The target is a DUF424 family protein from a Candidatus Bathyarchaeota archaeon.

Target sequence: MSEELVYVKVFRYGKDVLVAVCDADLLGKTLKDGDLEVYIDEKFFKGSLVTIEKALSILETATVANLFGDKIVNEAKKRGLIHANAIIRISGVSHAQFIEL

Starting minibinder: MSVEEALEEIGEKYGLSVTPEPLSPDETLISPQQRKGDKTLMAFFKLNKDGEIVRAILIRIDGDETEISIDNEDDLSDEELLERFEEAVEEALQ

Computed backbone of the complex, before any changes:
């Protein structure tokens, strides 16, 4: 059960709904892969702790999304929310983003 | 100068990581971020296949507060968006 939980934070601005999702164990960590370095900022990612199914439902409303975690990224791809070529790996963690016009 | 080149120059000037990532076959995302103390600046620039900005979003996180301060809907040219981003970077790094 706990391994299927992710943090989801929603920011609303005008017509945009920005959704940040990360695996719960990633908060506050720095992912470093060569010269690439990404901080999983609690202030951006630490929202509600929810199931993957709930996170996907929220992501369907998003105009902008930032995802970290193998399961959420794979499930979002299956739903057609992200293009397969938008998926990268950073220090063994899947990362993907999408932005709608 | 291209938008990508301009963002790379800003990145070099202020010590930001600026790495283009594919978003789709025809679109590129550049999402610089900078963290200093309890301040975080994140930006998202979506570029079309011609290298033009089609979306720009700037998020400032300062302590417990979050502000979204750039929205490129219809009002700003690529150059104006880049200028506002550079100004935001300068402010965040003070």
């Amino acid at each position: 059960m706990s391994e299927e939980l992710v943090y989801v934070k929603v920011f609303r601005y005008g017509k945009d709904v920005l959704v940040a999702v990360c695996d719960a164990d990633l908060l506050g960590k720095t992912l470093k892969d060569g010269d690439l370095e990404v901080y999983i900022d609690e202030k951006f990612f630490k929202g509600s702790l929810v199931t993957i199914e709930k996170a996907l439902s929220i992501l369907e409303t998003a105009t902008v999304a930032n995802l970290f975690g193998d399961k959420i990224v794979n499930e979002a791809k299956k739903r057609g929310l992200i293009h397969a070529n938008a998926i990268i790996r950073i220090s063994g963690v899947s990362h993907a983003q999408f932005i709608e016009l | 100068m291209s938008v990508e080149e301009a963002l790379e120059e800003i990145g070099e000037k202020y010590g930001l990581s600026v790495t283009p990532e594919p978003l789709s076959p025809d679109e590129t995302l550049i999402s610089p971020q900078q963290r200093k103390g309890d301040k975080t600046l994140m930006a998202f620039f979506k570029l079309n296949k011609d290298g033009e900005i089609v979306r720009a979003i700037l998020i400032r996180i300062d302590g417990d507060e979050t502000e979204i301060s750039i929205d490129n809907e219809d009002d700003l040219s690529d150059e104006e968006l880049l200028e506002r981003f550079e100004e935001a970077v300068e402010e965040a790094l003070q």

All structures and changes in binding described here came from computation, not from experiment.

## Mutant 1: L23I, L29Y, R55M

Together, L23I, L29Y and R55M were predicted to be deleterious. In the starting design, L23 grazed the target, L29 lay against target Q97 and I99, and R55 formed a salt bridge with target D16. The mutant could not be placed reliably, so the cause stayed unclear and the starting design remained the template.

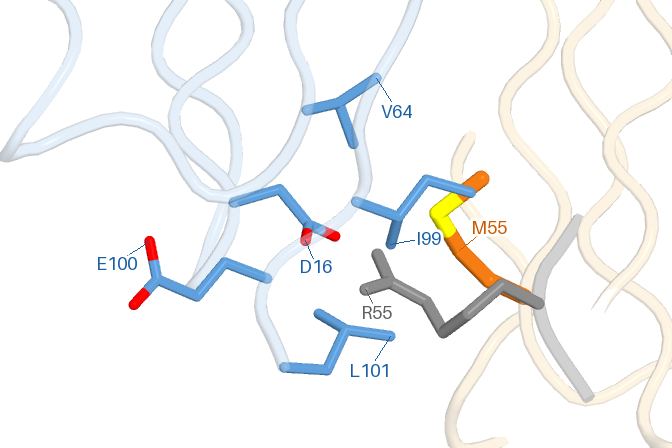
R55M near target D16, I99 and L101, with the old side chain gray, the new one orange and target residues blue. Only one of the repeated predictions is pictured each time, with dashes for its possible hydrogen bonds; only those that persist from model to model count as bonds in the text.

## Mutant 2: R55A, I70V

R55A with I70V ranked far better and became the template. Alanine gave up arginine's salt bridge to target D16 and its hydrogen bond to the E100 backbone. V70 settled against target Y13 and L101, where isoleucine had made no steady contact, and binder S17 gained hydrogen bonds to the target backbone at D35 and E37. The smaller side chains may have let the binder seat differently, though neither was tested alone.

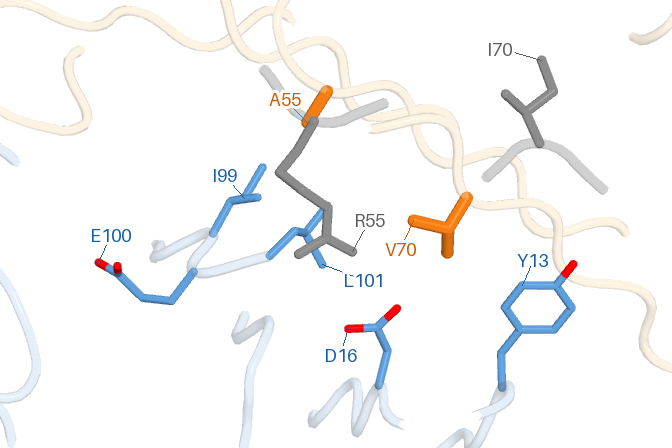
R55A and I70V with target Y13, D16 and L101.

## Mutant 3: S17R, P25H, V70F

S17R, P25H and V70F were predicted to be very harmful as a set. The template's S17 bonded to the target backbone, P25 rested on target H83, and V70 on target Y13 and L101. Every replacement was larger, so crowding was plausible, but no dependable pose emerged to show it.

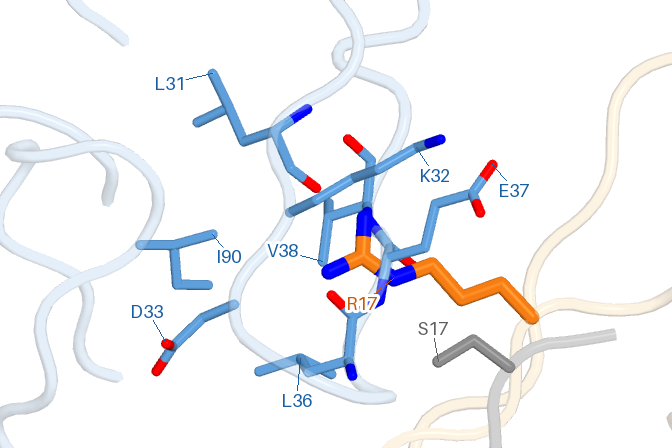
S17R overlaid on the template's pose, near target L36, E37 and V38.

## Mutant 4: T19I, A55K

The template ranked far better than the mutant carrying T19I and A55K. I19 still touched target L36 but lacked the hydroxyl of threonine, and the hydrogen bonds to the D35 and L36 backbone disappeared. K55 formed a salt bridge with target D16, though it also approached the positively charged K15. Either swap could have been responsible.

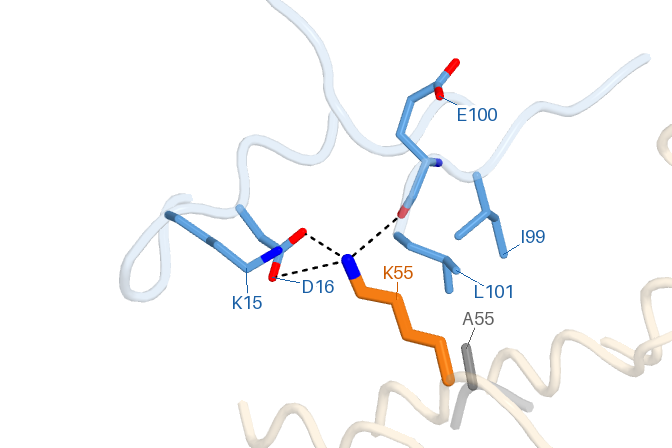
A55K with target K15, D16, E100 and L101.

## Mutant 5: P25H, R35F

Combining P25H with R35F was predicted to be strongly deleterious. H25 lost proline's contact with target H83 and only brushed N85. F35 kept arginine's contact with target Y39, but also put a nonpolar ring against the acidic D41, possibly a poor match. Binder Q33 lost its packing on target Y39 as well.

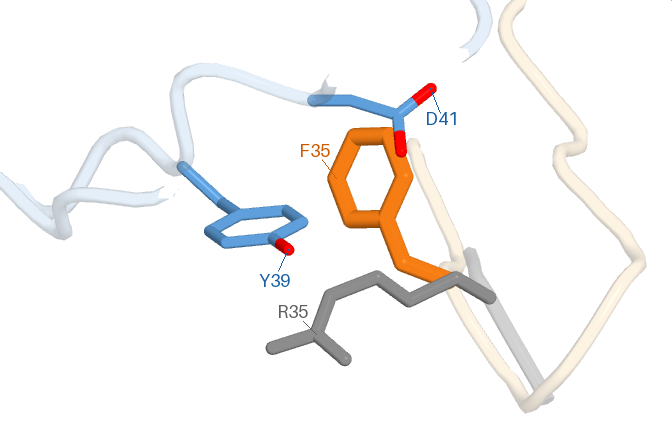
R35F beside target Y39 and D41.

## Mutant 6: E21L, L29Y, Q33H

E21L, L29Y and Q33H ranked far worse. In the template, E21 hydrogen-bonded to target H95, Q33 bonded to the target's Y39 backbone, and L29 touched target Q97. Leucine could not have supplied the bond from position 21, and L29Y had now appeared in two mutants lacking a reliable pose, but neither clue singled out a swap.

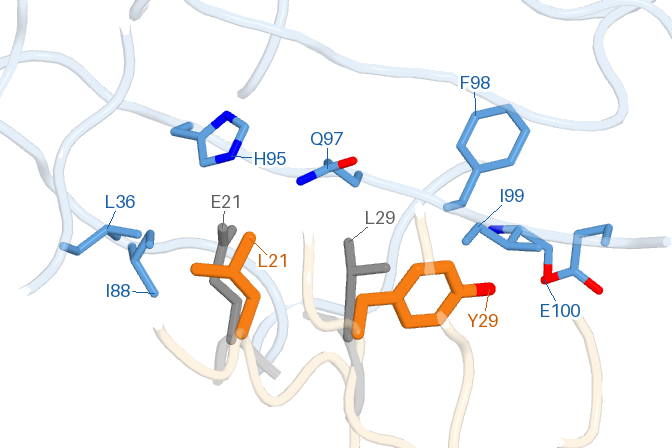
E21L and L29Y overlaid on the template's pose, near target H95, Q97 and I99.

## Mutant 7: F44Y, K46L

The prediction for F44Y plus K46L was very harmful. Binder F44 had packed against the target's own F44, while binder K46 lay along target I99 and hydrogen-bonded to its backbone. A leucine side chain cannot donate that bond, which may have mattered, although the mutant's placement was too uncertain to tell.

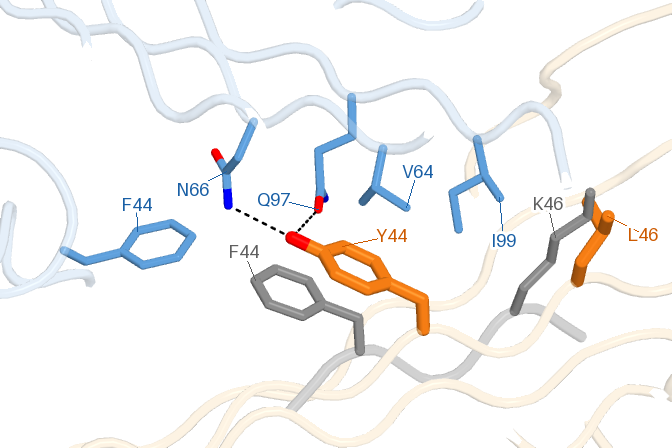
F44Y and K46L with target F44, N66, Q97 and I99.

## Mutant 8: I61L, I68P

I61L and I68P together ranked far below the template. Both isoleucines had covered target F11, with I61 also reaching K43 and I68 reaching Y13. No trustworthy pose resulted. Proline lacks a backbone NH and tends to disrupt strands, so I68P may have damaged the binder's own sheet.

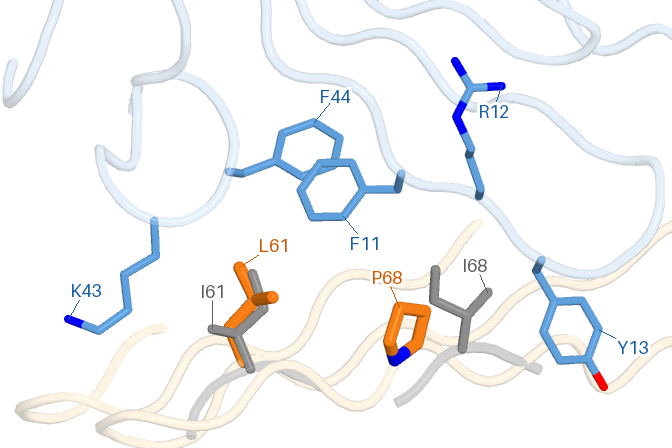
I61L and I68P overlaid on the template's pose, near target F11, Y13 and K43.

## Mutant 9: S17R, S24H, F44R

This mutant carried S17R, S24H and F44R and was predicted to be highly deleterious. Bulky residues replaced the serines that met the target at D35, E37, H83 and N85, and a charge replaced the ring facing target F44. As in the earlier S17R mutant, the pose was unresolved, leaving the cause open.

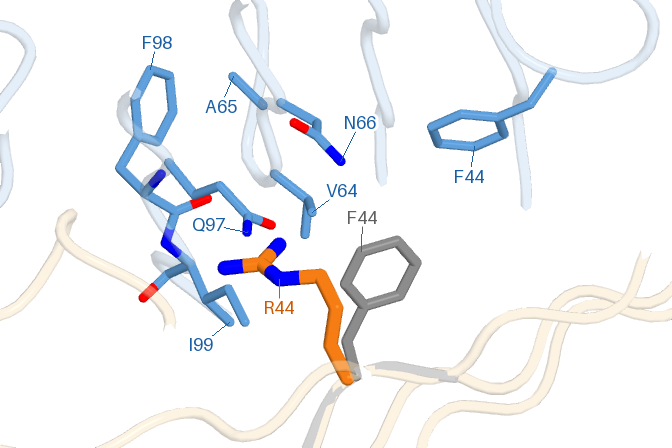
F44R overlaid on the template's pose, near target F44, N66 and Q97.

## Mutant 10: L29A, F44Q, A55K

L29A, F44Q and A55K were predicted to be beneficial, and this mutant became the template. A29 largely withdrew from target Q97. Q44 traded aromatic packing for hydrogen bonds to target N66 and Q97, amides that suit another amide, while binder I59 picked up the contact with target F44.

K55 paired with target D16, lay along I99 and L101, and bonded to the E100 backbone, despite the nearby K15. The gain belonged to the swaps as a group, but A55K's presence here shifted suspicion in mutant 4 toward T19I.

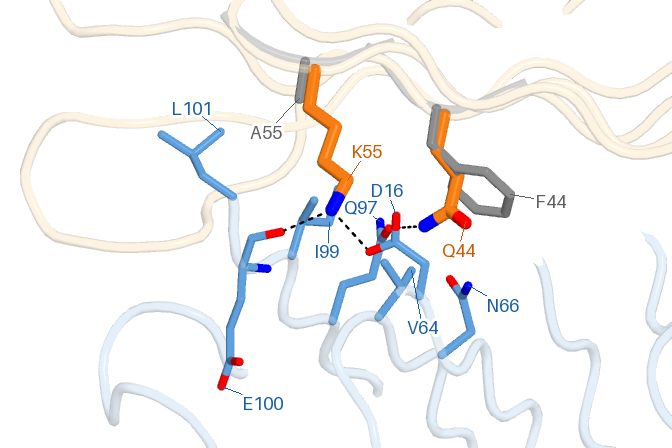
A55K and F44Q with target D16, N66, Q97, I99 and L101.

## Mutant 11: T40L, M42V

T40L with M42V was predicted to be neutral, so the template stayed. L40 lost threonine's hydrogen bond to target D41 but packed against D41 and K43, and V42 reached target F44 as methionine had. The hydrogen bond appeared dispensable, or the added packing offset its loss.

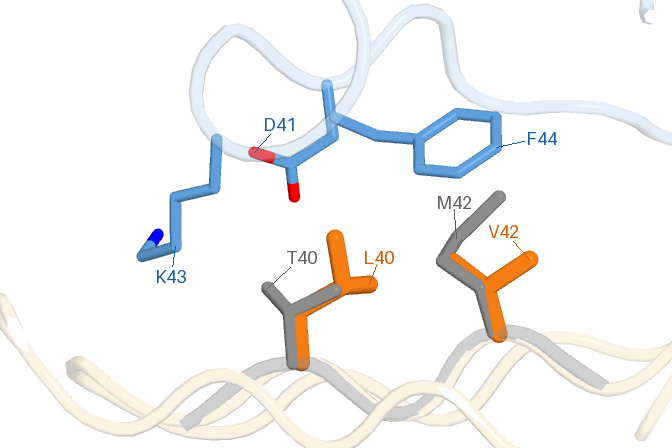
T40L and M42V with target D41, K43 and F44.

## Mutant 12: V54L, K55R

Swapping in V54L and K55R ranked worse. L54 only skimmed target L101, which valine had packed against. R55 reproduced lysine's favorable contacts and no longer sat close to target K15, so its own contacts did not explain the drop. Elsewhere, binder L23 lost target F98 and binder Q44 lost its bond to target N66.

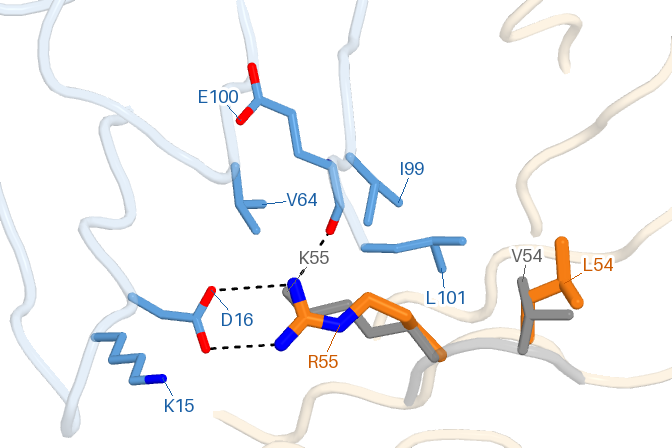
K55R and V54L with target K15, D16, I99 and L101.

## Mutant 13: S24Q, M42V

S24Q alongside M42V was predicted to be very harmful. Q24 still touched target H83 but lost the backbone hydrogen bond to N85, and binder T19 lost its bonds to target D35 and L36. V42 kept its contact with target F44 and had been tolerated earlier, suggesting that the longer glutamine shifted the binder.

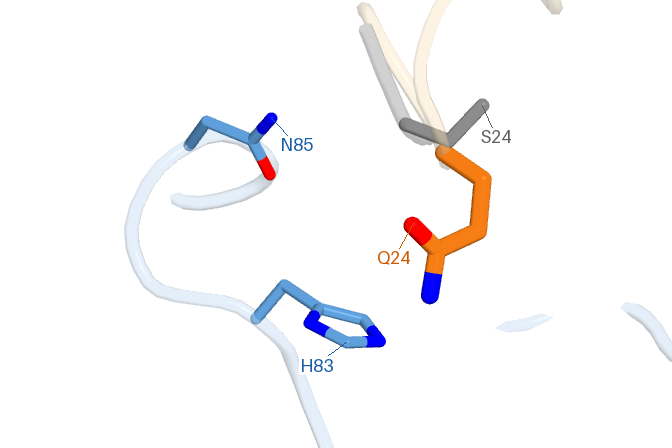
S24Q beside target H83 and N85.

## Mutant 14: L23V, I68V

The pair L23V and I68V ranked worse. L23 had spanned target Q97, F98 and I99, whereas valine reached only Q97. V68 retained isoleucine's contacts with target F11 and Y13. Lost hydrophobic coverage at position 23 was the more visible explanation, though it was not isolated.

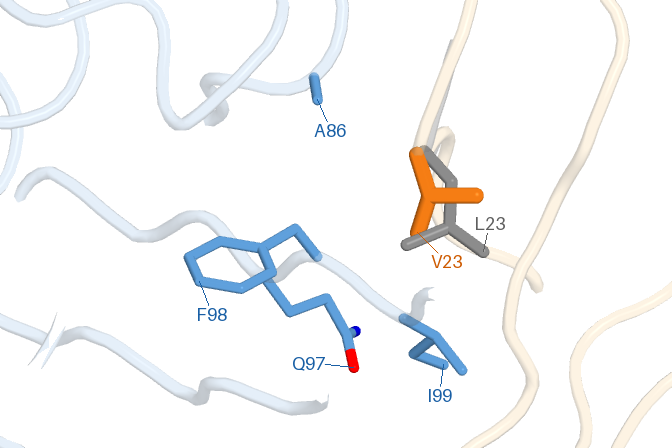
L23V near target Q97, F98 and I99.

## Mutant 15: S24G, M42V

S24G with M42V was predicted to be harmless, though no improvement. G24 made only light contact with target H83 and N85, without serine's backbone hydrogen bond, and V42 again met target F44. Only position 24 differed from mutant 13, so glutamine's bulk probably mattered more there than the missing bond.

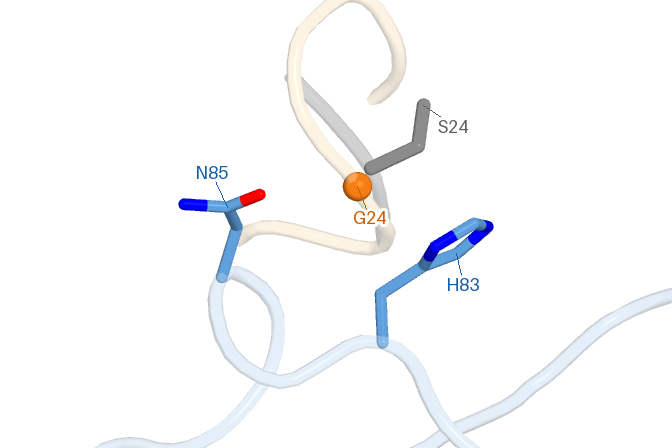
S24G beside target H83 and N85.

## Mutant 16: K39L, M42I, I57L

A deleterious effect was predicted for K39L, M42I and I57L. Position 39 stayed marginal to target K43, and I42 kept methionine's contact with target F44. L57 held on to target V64 but lost L18, which binder I59 picked up. These small changes did not clearly account for the result.

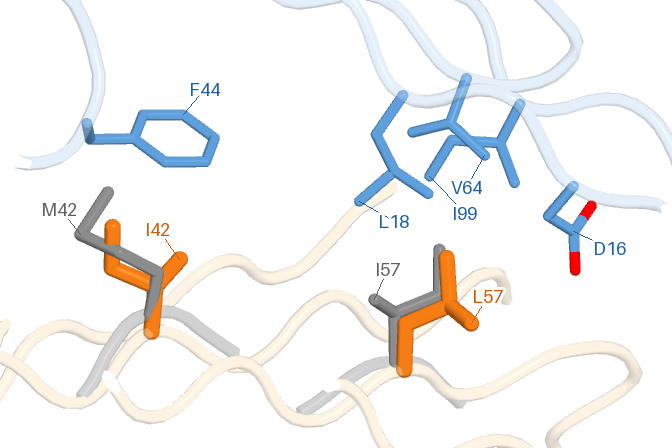
I57L and M42I with target L18, F44 and V64.

## Mutant 17: T19I, I30V, I68M

T19I, I30V and I68M ranked far worse. Position 30 had no steady target contact either way, and M68 added target L18 to its packing on F11 and Y13. I19 again lacked the hydrogen bonds to target D35 and L36, and binder S17 lost its bond to D35. Both T19I mutants had fared badly, suggesting that this stretch of target backbone needed a polar partner.

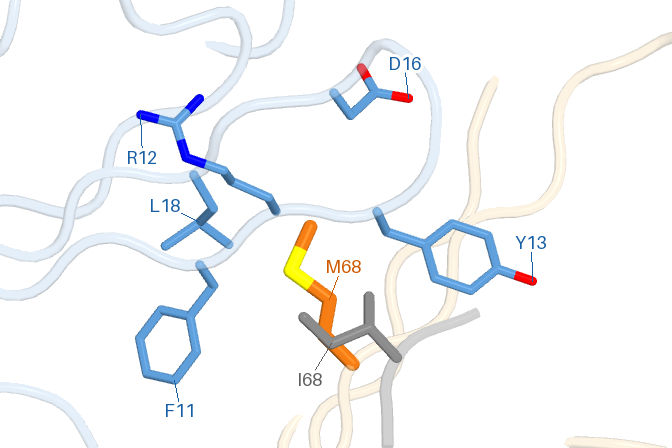
I68M with target F11, Y13 and L18.

## Mutant 18: P25R, V54L

P25R and V54L ranked about level with the template, which was kept. R25 gave up proline's packing on target H83 and N85, and L54 again loosened from target L101. Neither contact seemed essential, which made K55R the likelier source of the drop in mutant 12.

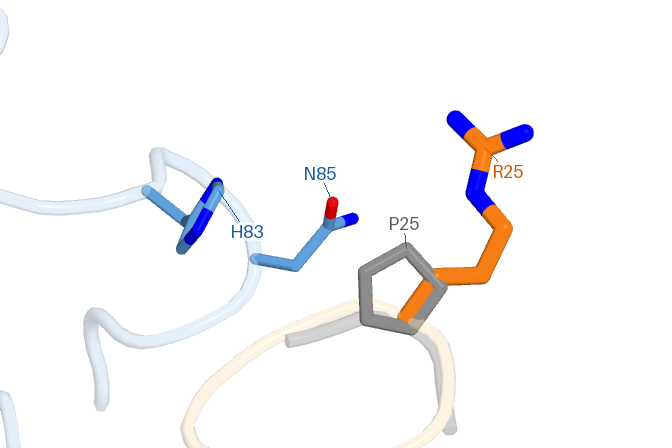
P25R beside target H83 and N85.

## Mutant 19: S24N, I57W

S24N plus I57W was predicted to be harmful. N24 preserved serine's contacts with target H83 and N85. W57 kept target L18 and V64 and added F44, but binder L23 lost target F98 and binder Q44 lost its bond to target N66. The large ring may have displaced its neighbors, though S24N could have contributed.

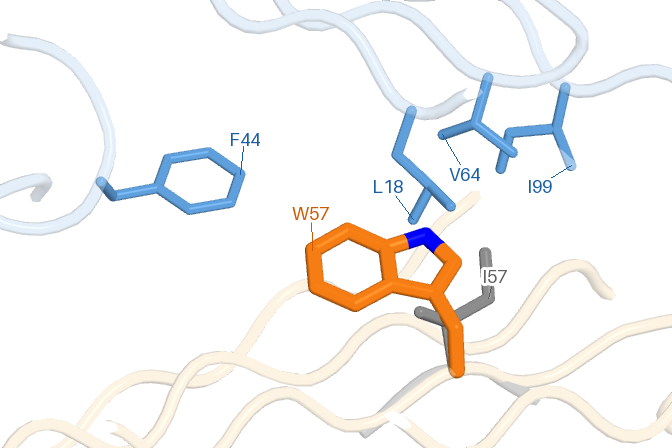
I57W with target L18, F44 and V64.

## The best design and what the target wants

Mutant 10 was the best overall. It carried L29A, F44Q, R55K and I70V relative to the starting design and ranked far better, with a confidently predicted interface.

Final sequence: MSVEEALEEIGEKYGLSVTPEPLSPDETAISPQQRKGDKTLMAQFKLNKDGEIVKAILIRIDGDETEISVDNEDDLSDEELLERFEEAVEEALQ

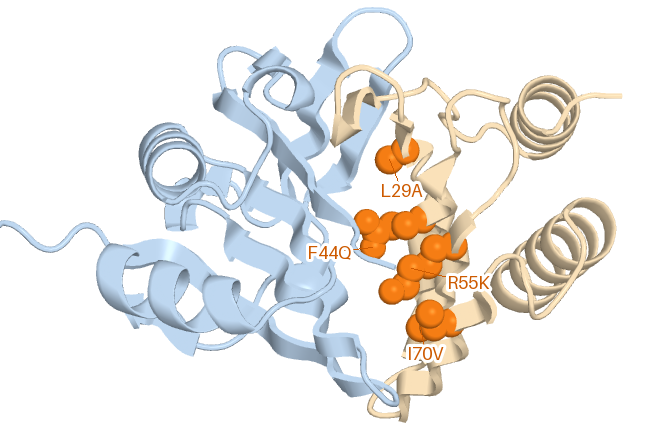
The final complex, with the target pale blue, the binder pale orange and the changed side chains as orange spheres.

The predictions favored medium-sized hydrophobic residues over the target's nonpolar surface: binder L23 on target F98 and I99, I57 on L18 and V64, and I61, I68 and V70 across F11 and Y13. Target F44 accepted methionine or valine from binder position 42.

They favored polar partners elsewhere: binder S17 and T19 for the target backbone from D35 to E37, E21 for H95, Q44 for N66 and Q97, K46 for the I99 backbone, and K55 for D16. That last salt bridge was not essential, since a large predicted gain came without it. Binder position 24 did best with serine or glycine, while 25, 40 and 54 showed some tolerance.

The clearest swaps to avoid were T19I and S24Q. Mutants with large residues at binder positions 17, 29, 57 or 70, or proline at 68, also ranked worse, but those swaps always came with others, so they are weaker warnings.